Binder mutations against a Flavobacterium Roadblock/LAMTOR2 domain-containing protein

Target sequence: MIDLQTLVQETGAESGLSFNIDGILNESVNLEYDGNVAAMIGMILKMCLEMSEDVNNGDLKQVMIKNNDGIVVATKNEDDNCIALLSKDLSKMGLLLRKMDTIFSN

Starting binder, an 89-residue miniprotein: ETVKELKKEVKKSKNKSTKAFKRFLKLAKKLGFEKESFGDLEMYQKYDPEENSTIQIAFNKKKKTLTVQVLKHKNGRSKVEFQIKLKKQ

Here is the predicted structure of the unmutated complex.
């Protein structure tokens, strides 16, 4: 199990949070409005789960929101425990996606 | 003060019941919390500057669960310090 602060530091993300998919925050690092962000990302993950099932794409692995000046990457484990990272550095997208693929591995 | 009132209501709410539900919603109203909705989640939040903590009362309409928790803030981090989950019967 990886520590959220270590994950934020290792990836160079601006901030991060851990929460359950129902939108209940567990922990955040360097993030304002963290309760609201957890609730919003939880809702987004649920919608993506429903869409993934409807199009037969299998289990949801991660969701990325890519904007001109920032990235949000979120993932969940099989128990609906979620982690999200927020970064203002688009050049780190590959690193974030690779790291987020592994954080819930045994 | 606000955290103290929350803890008092927790002691009264050992049983999962509609009465416990009403107490926590009444507490949110008394303390001036505003409701925000995020899909199935209705959330009431308020910052307590005396404790440097945020109180959250969150109701999931689909699962019929109420989560009451306190987030402690320190050095740019927020962590759940205290949590209770109740299921409406």
């Amino acid at each position: 199990m990886i520590d959220l602060q270590t994950l934020v530091q290792e990836t160079g993300a601006e901030s991060g949070l851990s929460f359950n998919i129902d939108g209940i925050l567990n922990e955040s690092v360097n993030l304002e409005y963290d309760g609201n962000v957890a609730a919003m990302i939880g809702m987004i993950l649920k919608m993506c789960l429903e869409m993934s099932e409807d199009v037969n794409n299998g289990d949801l692995k991660q969701v990325m929101i890519k904007n001109n000046d920032g990235i949000v990457v979120a993932t969940k484990n099989e128990d609906d425990n979620c982690i999200a990272l927020l970064s203002k550095d688009l050049s780190k997208m590959g690193l974030l996606l690779r790291k987020m693929d592994t954080i819930f591995s045994n | 003060e606000t955290v103290k009132e929350l803890k008092k209501e927790v002691k009264k709410s050992k049983n999962k019941s509609t009465k416990a539900f009403k107490r926590f919603l009444k507490l949110a109203k008394k303390l001036g919390f505003e409701k925000e909705s995020f899909g199935d989640l209705e959330m009431y939040q308020k910052y307590d500057p005396e404790e440097n903590s945020t109180i959250q009362i969150a109701f999931n309409k689909k699962k019929k669960t109420l989560t009451v928790q306190v987030l402690k803030h320190k050095n740019g981090r927020s962590k759940v310090e205290f949590q209770i989950k109740l299921k409406k019967q």

All structures and effects on binding described here are computed predictions, not measurements.

1. Problem: Is this binder improved by F to M at position 38, D to Q at position 40 and K to Y at position 79? Solution: It appears not; predicted binding worsens greatly. In the binder's first strand, F38 lies against the target's helical residues N36, A39 and M40. Methionine reaches the target's M43 but leaves N36, so a flexible chain may cover this patch less well than a ring. Binder position 40 still makes no steady contact, and position 79 still touches the target's E27. The starting binder remains the parent sequence, which only an improved mutant replaces.

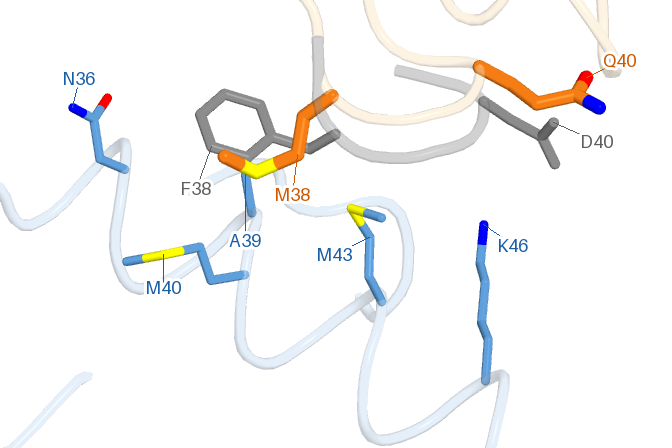
F to M at position 38 and D to Q at position 40 near target N36, A39, M40 and M43, with old side chains gray, new ones orange and target residues blue. Each close-up shows one of several predicted models, with close polar atoms joined by dashes; the discussion ignores those that don't recur across predictions.

2. Problem: I'm tempted to drop the mutant with F to I at position 38, D to Q at position 40 and N to Y at position 60. Would that mean missing a better binder? Solution: No, drop it; predicted binding declines sharply. The mutant cannot be placed reliably on the target, so its contacts are unknown. Binder positions 40 and 60 contribute little contact in the parent, which makes the lost ring at 38 a plausible cause.

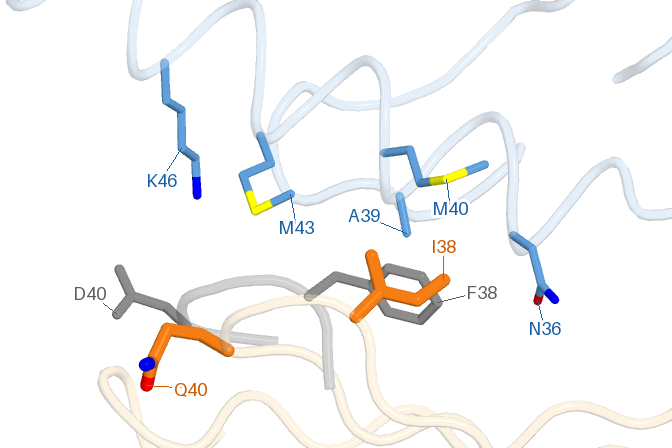
F to I at position 38 and D to Q at position 40 near target N36, A39 and M40.

3. Problem: Does binding go down after E to M at position 36, F to W at position 38, K to F at position 63 and G to S at position 76? Solution: Yes, it is predicted to fall steeply, and no dependable bound arrangement emerges. The mutations remove the binder's E36, which hydrogen-bonds to target N36, and K63, which forms a salt bridge with target D22. The bulkier ring or the loss of a flexible loop glycine could also contribute.

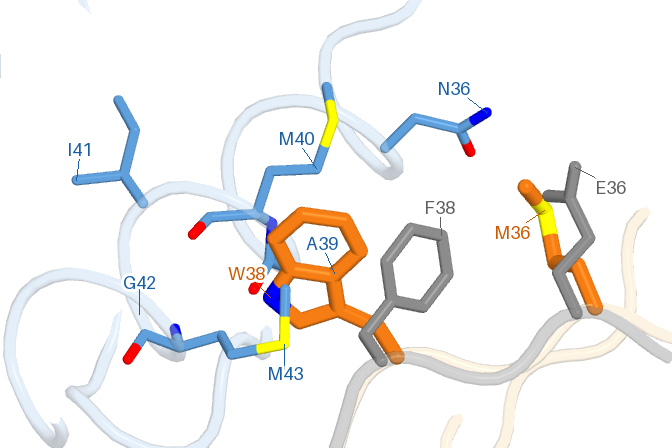
F to W at position 38 and E to M at position 36, overlaid on the parent's pose near target N36, A39, M40 and M43.

4. Problem: Would you expect E to D at position 36, F to Y at position 38 and I to V at position 55 to loosen the binder's hold? Solution: No, the predicted hold tightens. Tyrosine keeps the ring's packing, reaches target M43 and adds a hydrogen bond to target N36, probably through its hydroxyl. The binder's shorter D36 still bonds to that asparagine, while V55 has no steady target contact. Tyrosine is the likeliest contributor, though it is not tested alone. This mutant becomes the parent sequence.

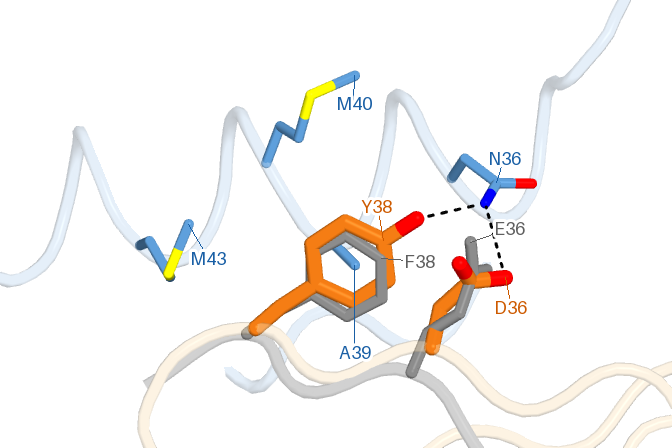
F to Y at position 38 and E to D at position 36 near target N36, A39, M40 and M43.

5. Problem: Is the binder improved by Y to L at position 38, L to E at position 41 and V to A at position 80? Solution: It appears not; modelled binding is far weaker, with no trustworthy placement. Leucine cannot supply the tyrosine's hydrogen bond. Glutamate puts a charge where the binder's L41 meets the target's nonpolar G23 and I24, and alanine offers less packing against target N26. Any of these could hurt.

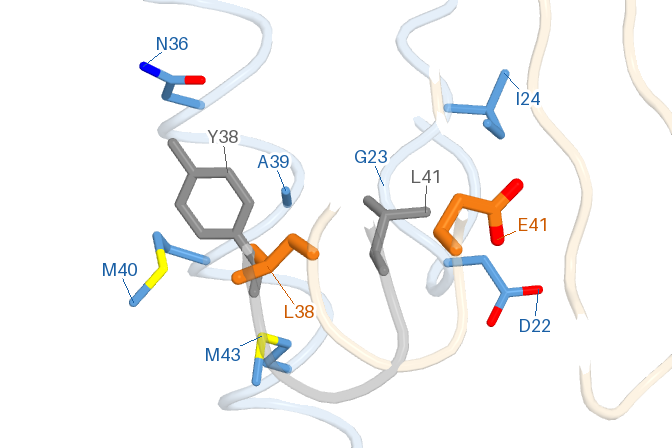
Y to L at position 38 and L to E at position 41 near target G23, I24, N36 and A39.

6. Problem: Would dropping the mutant with M to L at position 43, R to V at position 77 and Q to R at position 83 mean missing a better binder? Solution: Yes, keep it; it is predicted to bind better. In the binder's fifth strand, Q83 only grazes target I24, whereas R83 hydrogen-bonds to the target's L25 backbone and N26. That may outweigh two losses: binder V77 touches target Q5 and E27 without arginine's salt bridge, and binder S78 stops bonding to target D34. Binder L43 keeps methionine's packing on target G35 and N36. All three mutations enter the parent sequence.

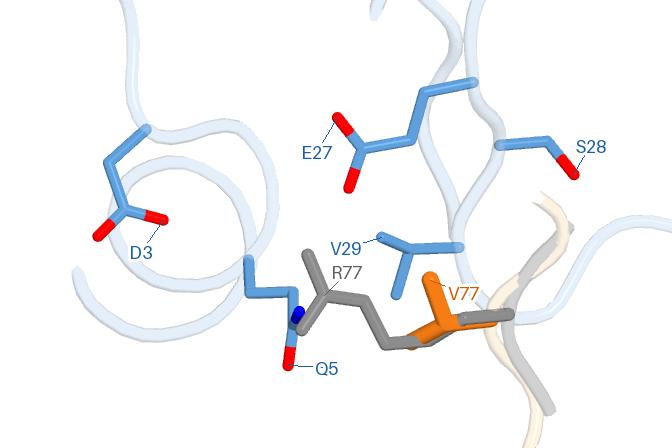
R to V at position 77 near target Q5 and E27.

7. Problem: Does binding go down after K to I at position 7, K to R at position 26, Q to E at position 56 and I to V at position 84? Solution: No, predicted binding goes up instead. The contacts do not readily explain this. Binder positions 7, 26 and 84 have no steady target contact, and E56, in the third strand, brings a negative charge near the target's negative D34. Binder S78 regains its bond to D34, while V77 leaves target E27. This mutant becomes the parent sequence.

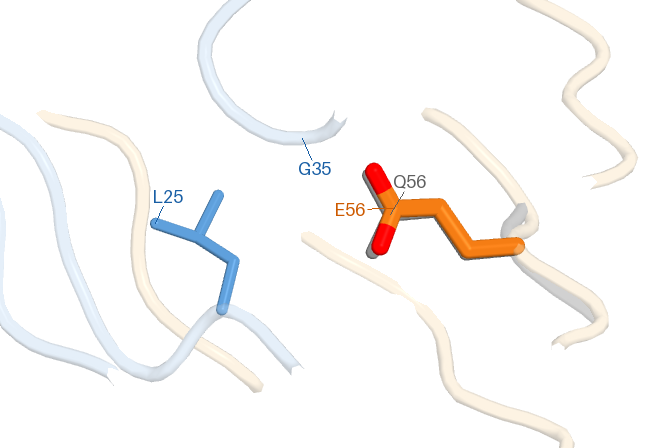
Q to E at position 56 near target L25 and G35.

8. Problem: Would you expect K to R at position 63, Q to S at position 69 and K to D at position 79 to loosen the hold? Solution: Yes, it loosens in the prediction. Binder R63 preserves the salt bridge to target D22, but S69 appears too short for glutamine's hydrogen bond to the target's L25 backbone. Binder D79 also sets an acid against target E27. Packing on target I24 passes from binder L41 to A58 and T67. The parent stays unchanged.

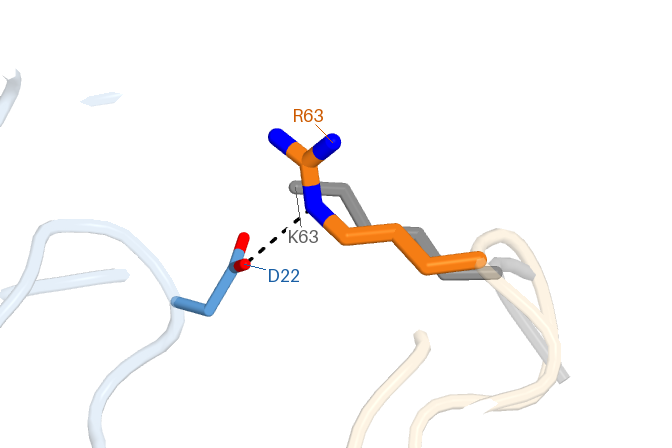
K to R at position 63 beside target D22.

9. Problem: Is the binder improved by Q to E at position 45, Q to R at position 69, S to N at position 78 and K to R at position 79? Solution: It appears not; predicted binding worsens greatly, and the mutant's placement is uncertain. In the parent, Q45, Q69 and S78 hydrogen-bond to target N36, L25 and D34, respectively. Changing their charge or size together may disrupt that network.

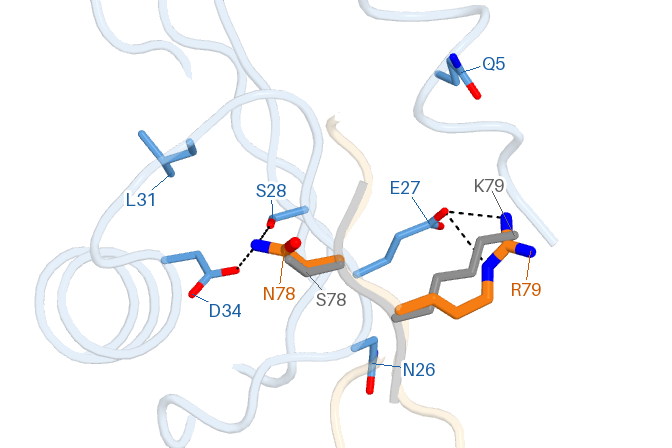
S to N at position 78 and K to R at position 79 near target E27, S28 and D34.

10. Problem: I'm tempted to drop the mutant with Y to L at position 38, Q to S at position 45, V to H at position 77 and S to Q at position 78. Would I miss a better binder? Solution: No, drop it; computed binding declines sharply. Binder L38 still covers target A39 and M40, but neither it nor S45 bonds to target N36. Binder Q78 trades the bond to target D34 for another to S28, and H77 gains one to target Q5. These gains apparently cannot replace the bonds to the helix.

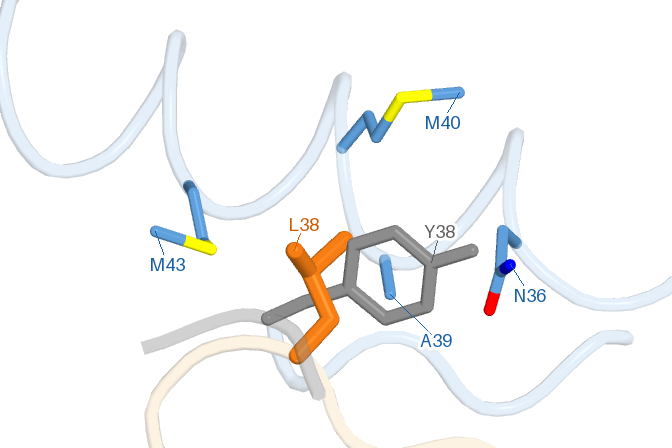
Y to L at position 38 near target N36, A39, M40 and M43.

11. Problem: Does binding go down after Y to R at position 38, Q to R at position 45 and N to D at position 60? Solution: Yes, the predicted drop is large. Binder R45 gains a salt bridge with target D34, but both arginines lack their predecessors' hydrogen bonds to target N36, and R38 leaves target A39. Binder D60 also approaches the like-charged target D22, and S78 loses its bond to target D34. One new salt bridge seems insufficient compensation.

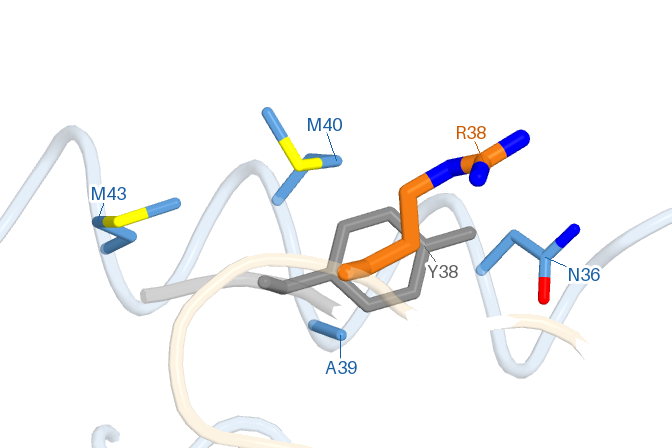
Y to R at position 38 near target N36, A39 and M40.

12. Problem: Would you expect T to K at position 67, V to L at position 77 and S to M at position 78 to loosen the hold? Solution: Yes, the modelled hold is much looser, and no reliable complex emerges. The parent's S78 pairs its backbone with target S28 and hydrogen-bonds to target D34. Methionine lacks serine's hydroxyl and may crowd this junction, while lysine brings a charge near the target's nonpolar I24.

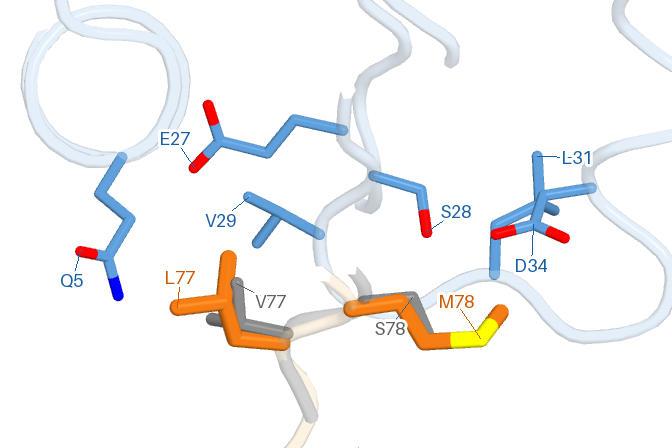
S to M at position 78 and V to L at position 77 near target Q5, S28 and D34.

13. Problem: Is the binder improved by L to V at position 43, G to I at position 76 and R to H at position 83? Solution: It appears not; predicted binding is far worse, with the docking unresolved. The parent's G76 makes a backbone hydrogen bond with target N30, and isoleucine may restrict that loop. Valine and histidine are also shorter than the residues they replace, so may miss target G35 and N26, respectively.

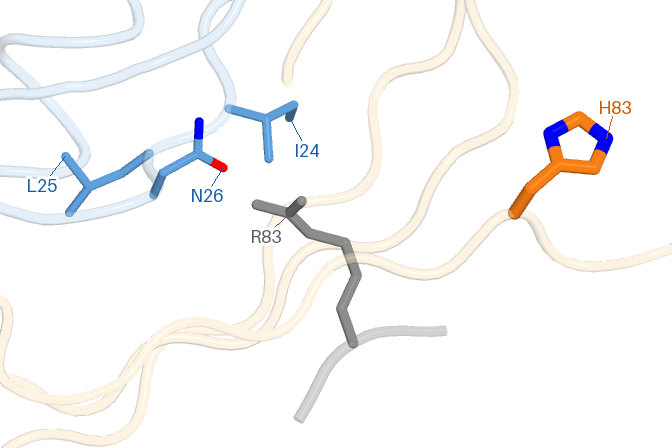
R to H at position 83, overlaid on the parent's pose near target I24, L25 and N26.

14. Problem: Would dropping the mutant with Y to F at position 38, E to S at position 56 and S to D at position 78 mean missing a better binder? Solution: No, drop it; predicted binding declines. Binder F38 keeps the ring's packing but loses the hydrogen bond to target N36, consistent with a useful tyrosine hydroxyl. Binder S56 removes one acid near target D34, yet D78 introduces another in place of a hydrogen bond, so the hydroxyl's contribution is not isolated.

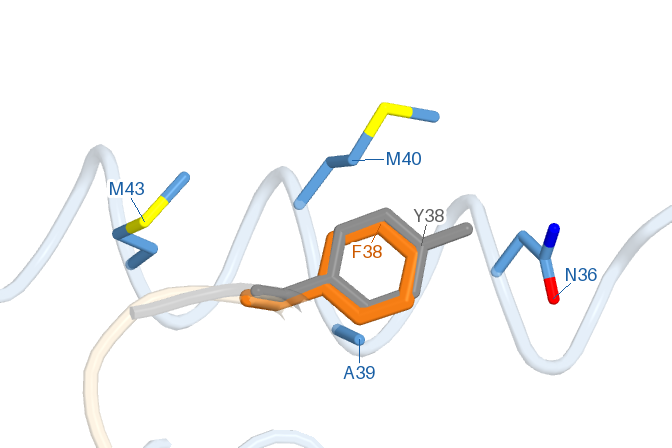
Y to F at position 38 near target N36, A39 and M40.

15. Problem: Does binding go down after D to Q at position 36, E to R at position 56, K to R at position 79 and R to A at position 83? Solution: Yes, it goes down in the prediction. Binder R56 and R79 gain salt bridges with target D34 and E27, and Q36 still bonds to target N36. However, binder A83 loses both hydrogen bonds to the target strand, L71 leaves target L25, and S78 releases target D34. These losses may matter more than the added charge pairs.

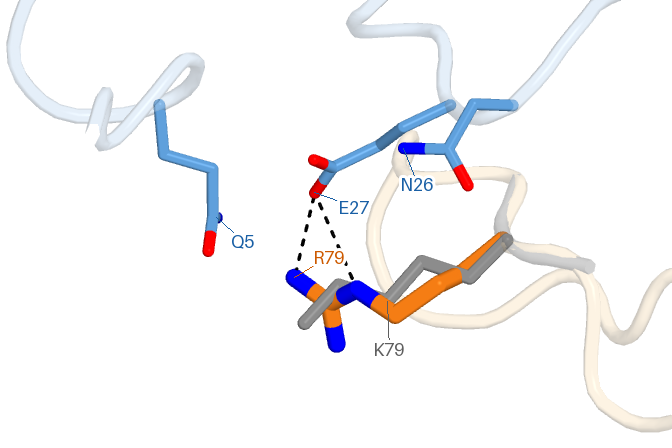
K to R at position 79 near target Q5, N26 and E27.

16. Problem: Would you expect K to E at position 63, Q to S at position 69 and L to H at position 71 to loosen the hold? Solution: Yes, it is predicted to loosen greatly. Charge reversal removes the salt bridge to target D22, and serine loses the bond to the target's L25 backbone. Binder H71 gains a hydrogen bond to target D34, but the binder shifts, plausibly for lack of those anchors, and its L41 and L43 lose packing.

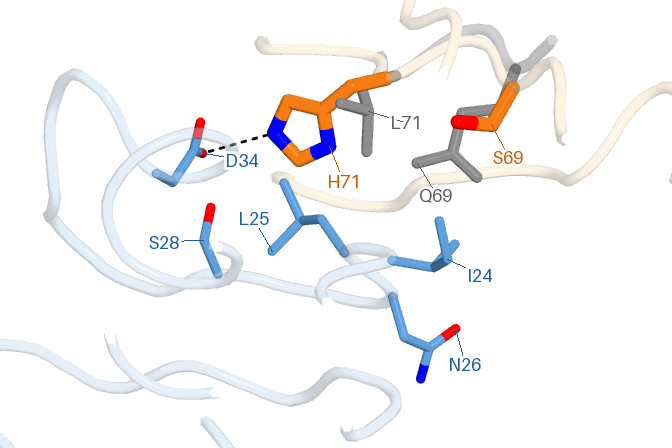
L to H at position 71 and Q to S at position 69 near target I24, L25 and D34.

17. Problem: Is the binder improved by L to Y at position 41, Q to Y at position 69, L to Q at position 71 and R to V at position 83? Solution: It appears not; computed binding is much weaker, and the bound position is unclear. All four parent residues contact the target strand from G23 to N26. Two bulky rings may crowd it, while glutamine and valine give up a nonpolar surface and hydrogen-bond donors, respectively.

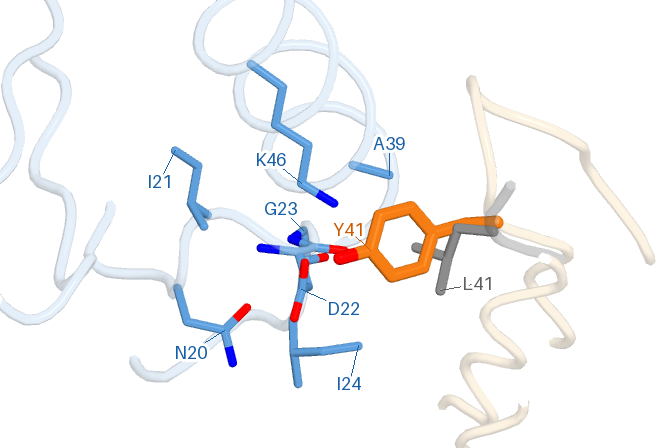
L to Y at position 41, overlaid on the parent's pose near target G23, I24 and A39.

18. Problem: I'm tempted to drop the mutant with Q to D at position 45, N to S at position 60 and K to Q at position 79. Would I miss a better binder? Solution: No, drop it; predicted binding declines steeply. Binder Q79 adds a hydrogen bond to target E27, but the shorter D45 only brushes target N36, and L41 leaves target I24. Binder position 60 has little contact either way. The lost bond to N36 is a likely contributor.

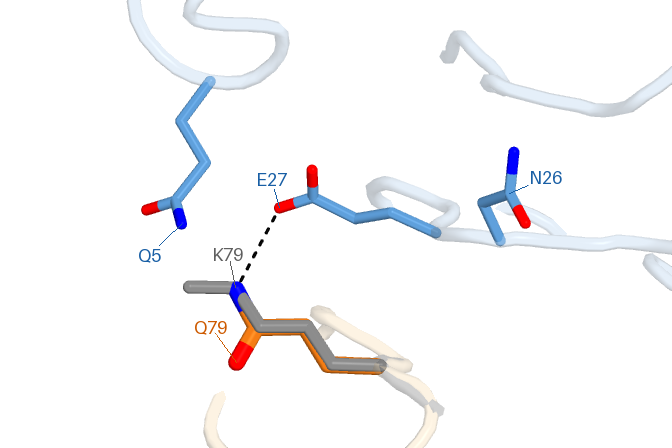
K to Q at position 79 near target Q5, N26 and E27.

The best design is mutant 7, which also carries the mutations of mutants 4 and 6. It is predicted to bind far better than the starting binder, with a confidently modelled interface.

Final sequence: ETVKELIKEVKKSKNKSTKAFKRFLRLAKKLGFEKDSYGDLELYQKYDPEENSTVEIAFNKKKKTLTVQVLKHKNGVSKVEFRVKLKKQ

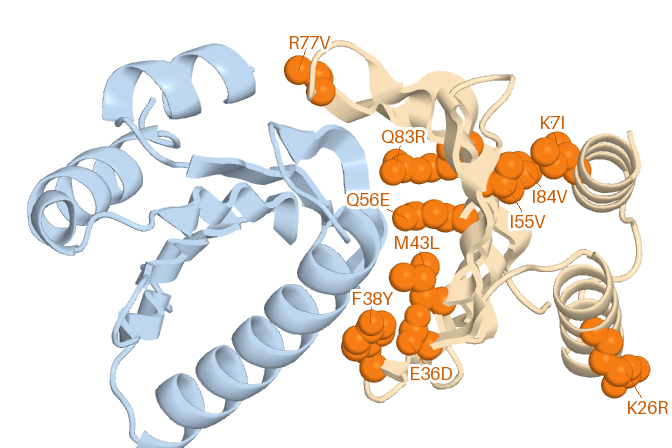
The final complex, with the target pale blue, the binder pale orange and side chains that differ from the start shown as orange spheres.

Because every mutant combines several mutations, individual preferences remain inferences. At the target's helix, the predictions favor a binder that surrounds N36 with hydrogen-bonding partners: D36, Y38 and Q45. The binder's Y38 also lays an aromatic ring over target A39 and M40, with the binder's nonpolar L41 and L43 packing alongside.

Along the target's strand, they favor backbone pairing through binder G76, S78 and V80, with the small, polar S78 also reaching target D34. The binder's long, polar Q69 and R83 bond to the target's L25 backbone, its L71 covers that residue, and a positive side chain at binder position 63 meets target D22.

The predictions disfavor nonaromatic residues at binder position 38, shorter side chains at 45, 69 and 83, larger ones at 76 and 78, and acids at 41 and 63. They also argue against trading established hydrogen bonds for new salt bridges, although the binder's E56 shows that a like charge near target D34 can be tolerated.